Student: The target is the tRNA threonylcarbamoyladenosine biosynthesis protein TsaE.

Target sequence: MIKVITNSPEETINLGIKLGEKIKEPLVILLDGNLAAGKTTFTQGLAKGLGIKQIVNSPSYTIMKHYSSDDLELFHLDLYRLDGLGEDFDLEEYLYDAVVVIEWPFQVEELLPKEHLLIKINKISNESRQFKFIPKGEKYKEVLKCLD

Starting minibinder: SRELARATNEFFREVGRARTSDEALRIFDEFMARYGSQLMPSMDWIVRIIFLLTYKKLKAEEANQ

Predicted complex (target, then binder):
């Protein structure tokens, strides 16, 4: 487990970038935090680190959004709400396995892969967040070395 | 492939329109029988999550009728 404190949205984005730059293969990342905890801000950084040039927004009224870089795919899921499934999702082609980022993952705990990266995000103050990185599996422990 | 992508898009649309848990199950079973072996691990997992959440939602609604 690695703990990190950020003191601005920019620092939260940069933390995401730092992690995303080390991800070179499909991974499952679980984001556990309340509304306004910084899950989407962190995911914007993560996507940028993965090389995604599109603007990443919360899947606010859909369950899932898909993004691509030259080398990887990203699926960003928010399981808080189940309305609107399929309305905005239109996959043109699916060539590669993907990084999956899931907000609110414990609604489907029985289906979660045994190996994953769990990130717990707590709001400390208006501008500050605490991140706890909890890896399960060796490839996830290896990726986190960039944060030591 | 483009065929797999189109089928996957249609799966999500059909599951989202399902009116009963039995309908959602039929959509899922037919999709997995035809395309399941072609899905990459991330999409296989996503398809199963979306089906399970939809199925649970419909079951809960049916129990309240």

Every structure and effect on binding described here comes from computation, not from experiment.

The first trial changes the binder's F to L at position 12 and L to D at position 53. F12 touches the target's M64 and F89, and L53 its L79, L82, Q107 and V108. What happens?

Tutor: Predicted affinity falls, so the starting design stays as the reference, the best so far and the base for the next trial. The binder sits differently, with L12 against target T62 and M64, and D53 touching L82 and hydrogen-bonding to D83's backbone. A charge may suit that greasy patch poorly, though either mutation could be responsible.

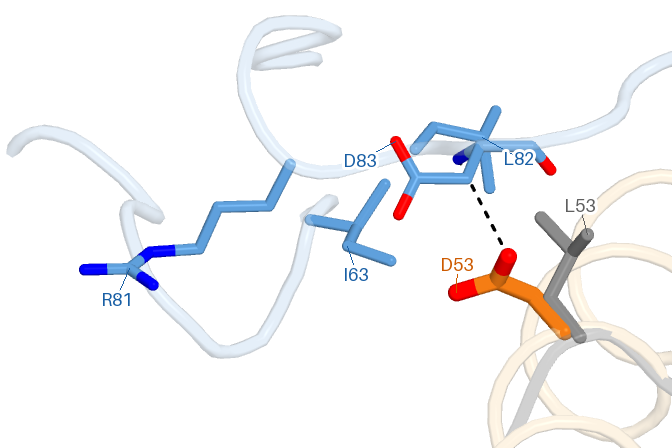
L to D at position 53 near target L82 and D83, with the old binder overlaid on the new pose (old side chain gray, new orange, target blue). Dashes in these pictures mark polar contacts in a single prediction; the description keeps to bonds found in a majority of the models.

Student: What about M to A at position 43 with L to I at position 53? M43 rests on target F75 and Y94.

Tutor: The pair comes out behind in the prediction. A43 hardly reaches Y94, while I53 meets target I63, L79, L82 and V108. Losing methionine's packing against the aromatic rings is a plausible cause.

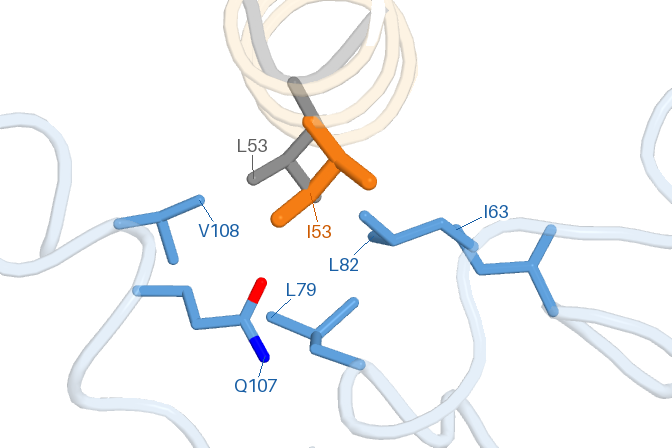
L to I at position 53, among target I63, L79, L82 and V108.

Student: Next is A to M at position 5 with M to F at position 43. A5 lies against target L91 and E93.

Tutor: Predicted affinity is lower. No reliable binding arrangement emerges, so crowding by the larger side chains is only a guess.

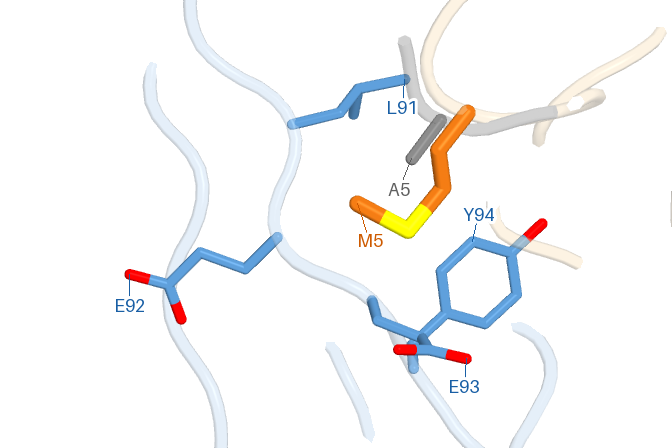
A to M at position 5, near target L91 and E93.

Student: And R to P at position 2 with I to Q at position 49? R2 forms a salt bridge with target E93, and I49 contacts target L79, V108 and L111.

Tutor: Predicted affinity falls sharply, and the binder's placement is uncertain. Proline cannot keep the salt bridge, and glutamine brings a polar amide to a hydrophobic surface. Either might hurt.

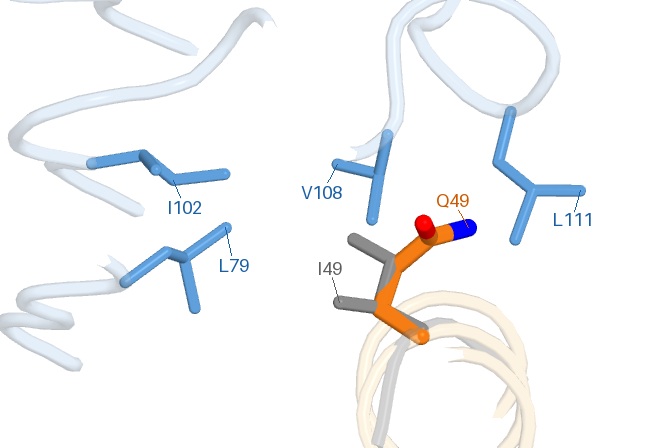
I to Q at position 49, overlaid on the earlier pose near target L79, V108 and L111.

Student: How about V to A at position 15, which touches target L85, with I to V at position 49?

Tutor: Predicted affinity is about level, so neither is kept. A15 only grazes L85, and V49 holds target L79 and V108 but loses L111. A smaller hydrophobic residue seems tolerable at both positions.

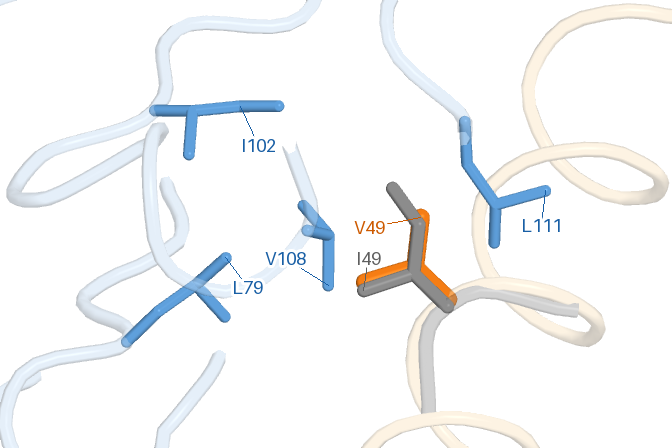
I to V at position 49, beside target L79, V108 and L111.

Student: What does R to K at position 48 do? R48 just brushes target L111.

Tutor: The prediction hardly moves. Lysine brushes L111 too and keeps the positive charge, which probably makes the two interchangeable here.

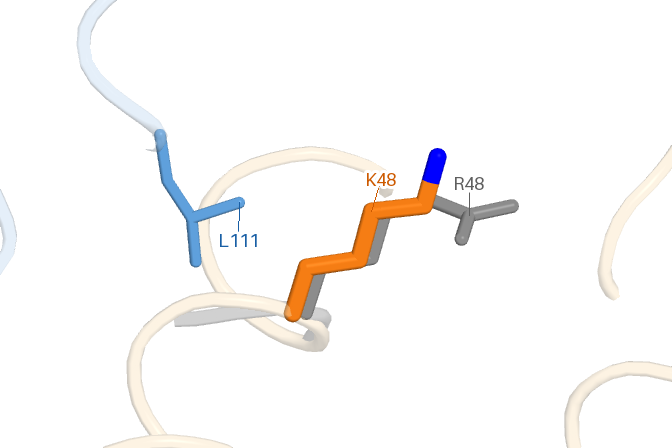
R to K at position 48, beside target L111.

Student: Then comes A to Q at position 5 with R to E at position 13. A5 meets target L91 and E93, and R13 meets target G86.

Tutor: These are predicted to weaken binding greatly, leaving no trustworthy contacts to read. The target's loop carries E87, D88 and D90, so it may repel the new glutamate, although glutamine's bulk could also matter.

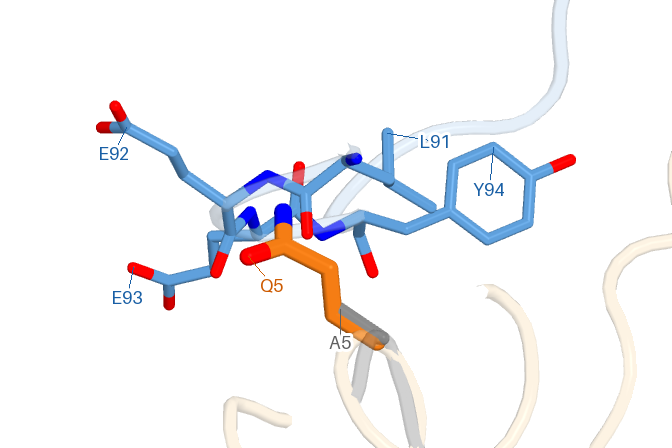
A to Q at position 5, overlaid on the earlier pose near target L91 and E93.

Student: What about L to V at position 53 alone, where leucine touches target L79, L82, Q107 and V108?

Tutor: Predicted affinity is essentially unchanged. Valine retains only L82, while the binder's K56 gains a hydrogen bond to target Q107's backbone. Leucine's full reach appears dispensable.

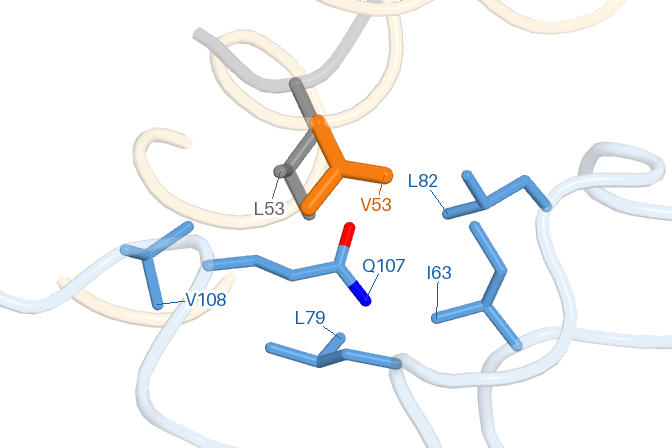
L to V at position 53, near target L79, L82 and V108.

Student: And A to T at position 5 with L to R at position 53, starting from the same alanine and leucine contacts?

Tutor: That trial comes out far behind in the prediction, with no dependable pose. Arginine may fit the hydrophobic patch badly, and threonine favors helices less than alanine, but their effects cannot be separated.

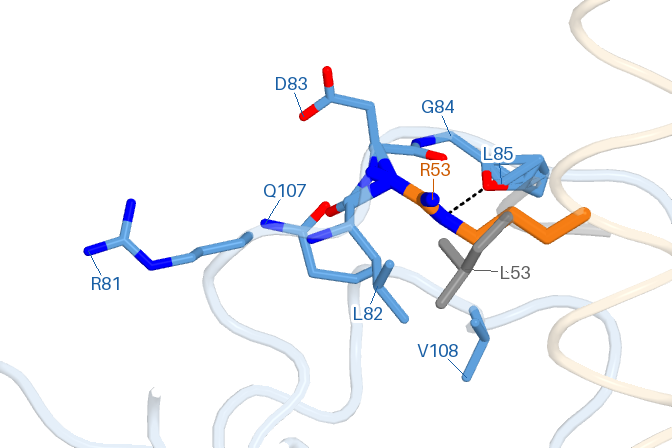
L to R at position 53, near target L82, D83 and V108.

Student: Next is R to K at both positions 2 and 48. R2 pairs with target E93, and R48 skims target L111.

Tutor: Predicted affinity holds steady, and the reference is still the starting design. K2 touches E93 without the salt bridge, and K48 still skims L111. That bridge apparently contributes little.

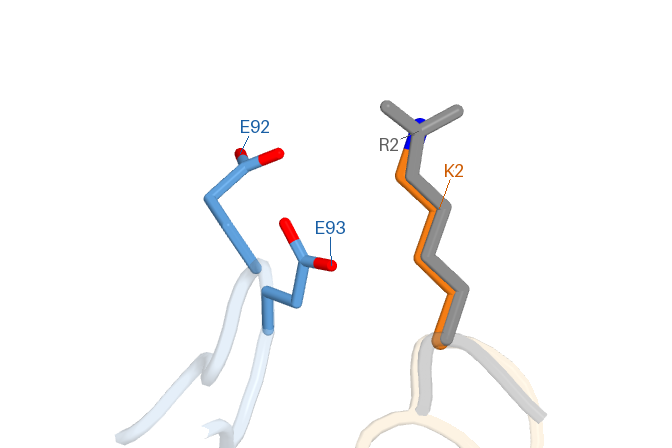
R to K at position 2, beside target E92 and E93.

Student: What about W to L at position 45? W45 contacts target V28, V100, I102, L111, L112 and P113, and hydrogen-bonds to L111's backbone.

Tutor: Predicted affinity rises substantially, and this becomes the reference. L45 keeps only V28 and P113, while the binder's L4, S42 and R48 settle against target Y94, A98 and L111, respectively. Perhaps the bulky tryptophan hinders its neighbors from seating, whereas leucine stays hydrophobic and leaves them room. A residue can touch widely without being the best fit.

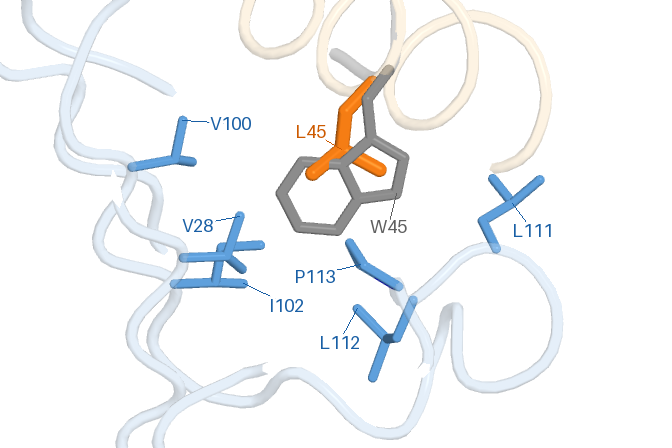
W to L at position 45, among target V28, I102, L111 and P113.

Student: With L45 in place, what about I to F at position 50 and K to R at position 56? I50 touches target I63 and L85. K56 bonds to target Q107's backbone and forms a salt bridge with E110.

Tutor: Together they are predicted to strengthen binding, and both join the reference. F50 keeps isoleucine's partners and adds target M64, while R56 repeats lysine's interactions. The ring may fill the hydrophobic surface better, though this trial does not isolate it.

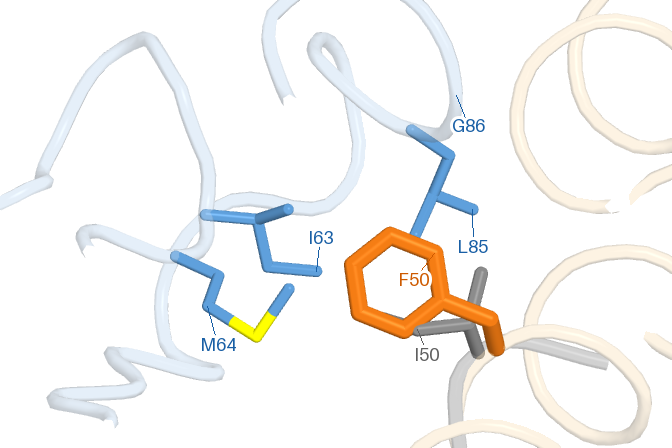
I to F at position 50, near target I63, M64 and L85.

Student: And L to M at position 4, which touches target Y94, with F to L at position 50, which touches target I63, M64 and L85?

Tutor: Predicted affinity is similar, so the reference stands. M4 stays on Y94, L50 keeps only I63, and the binder's M40 gains a backbone hydrogen bond to Y94. Unless those changes offset each other, the ring is not essential.

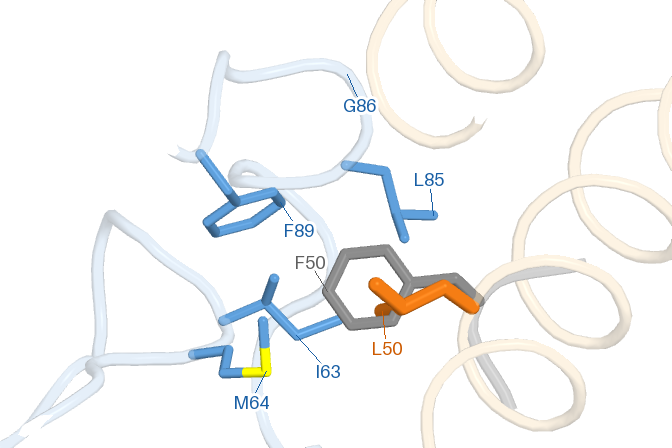
F to L at position 50, near target I63, M64 and L85.

Student: How about N to L at position 9 with S to Y at position 42? N9 hydrogen-bonds to target D90 and L91's backbone, and S42 to target D97 and A98's backbone.

Tutor: Predicted affinity is much lower, and the binder cannot be placed with confidence. Leucine's side chain cannot hydrogen-bond, and tyrosine is probably too large to replace serine, so either polar anchor may be lost.

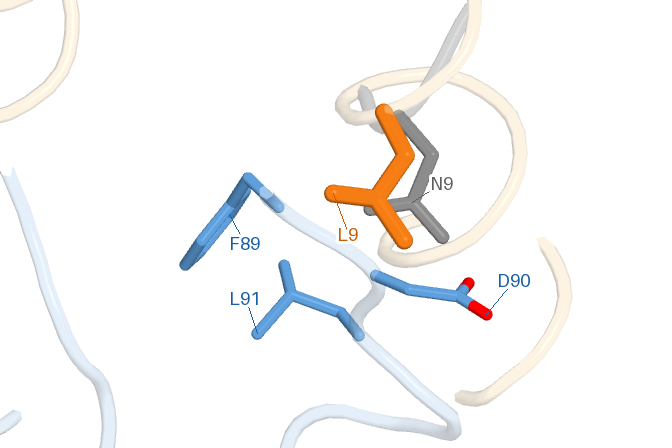
N to L at position 9, overlaid on the earlier pose near target F89, D90 and L91.

Student: What about M to S at position 40 with T to A at position 54? M40 lies against target D97, and T54 scarcely reaches target L85.

Tutor: Predicted affinity is higher, and both mutations enter the reference. Their own contacts stay much the same and do not explain the gain. Elsewhere, the binder's R17 gains a salt bridge with target D88, and its F12 and L52 reach target L91 and V108, suggesting a subtle resettling.

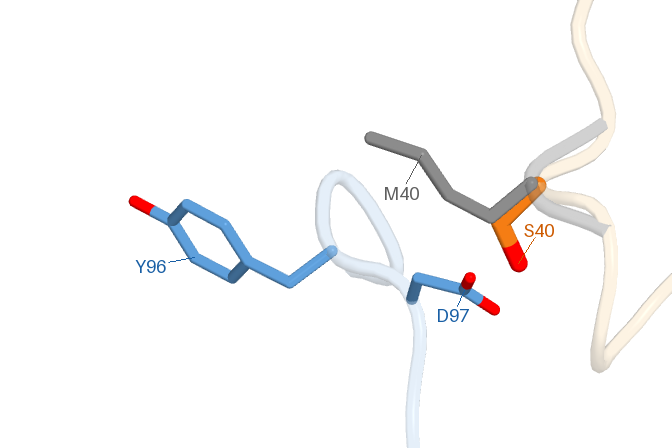
M to S at position 40, beside target Y96 and D97.

Student: And A to Q at position 5 with L to F at position 53? A5 now touches target E93, and L53 touches target L82, L85 and V108.

Tutor: Predicted affinity falls, so neither is kept. Q5 moves to target Y94, and F53 adds target I63 and L79, but the binder's F12 loses target M64 and its R13 loses a salt bridge with D88. The added bulk may displace the binder's first helix.

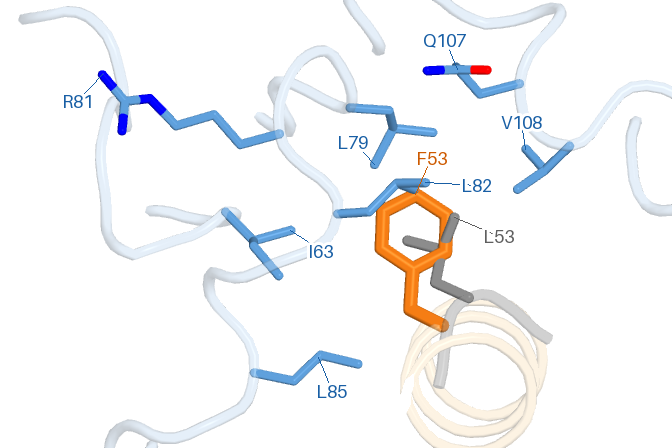
L to F at position 53, among target I63, L79, L82, L85 and V108.

Student: Which design is best overall?

Tutor: The one carrying L45, F50, R56, S40 and A54, which comes out far ahead of the start in the prediction: SRELARATNEFFREVGRARTSDEALRIFDEFMARYGSQLSPSMDLIVRIFFLLAYRKLKAEEANQ

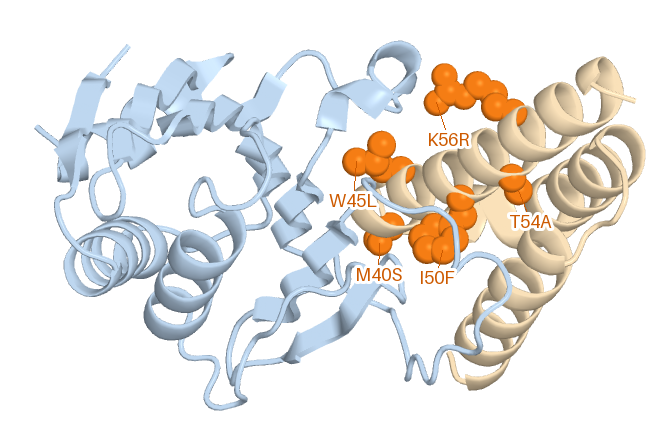
The final complex, with the target pale blue, the binder pale orange and the mutated side chains as orange spheres.

Student: So what does this target want from a binder?

Tutor: The predictions favor a hydrophobic helix face, with M43 and I46 on target F75, I49 and L52 on V108 and L111, and F50 on I63 and M64, supported by the binder's F12. The clearest single preference is leucine over tryptophan at position 45, beside target V28 and P113. Position 53 accepts leucine or valine.

Around that face, they favor polar anchors: N9 bonding to the target's backbone, S42 to its D97, R13 and R17 to its D88, and R56 to its E110. Small residues at positions 40 and 54 are favored as a pair.

The cautions all come from paired mutations and are less certain. The predictions argue against enlarging A5, putting a charge or a ring at position 53, making position 49 polar or position 13 acidic, and replacing M43, N9 or S42.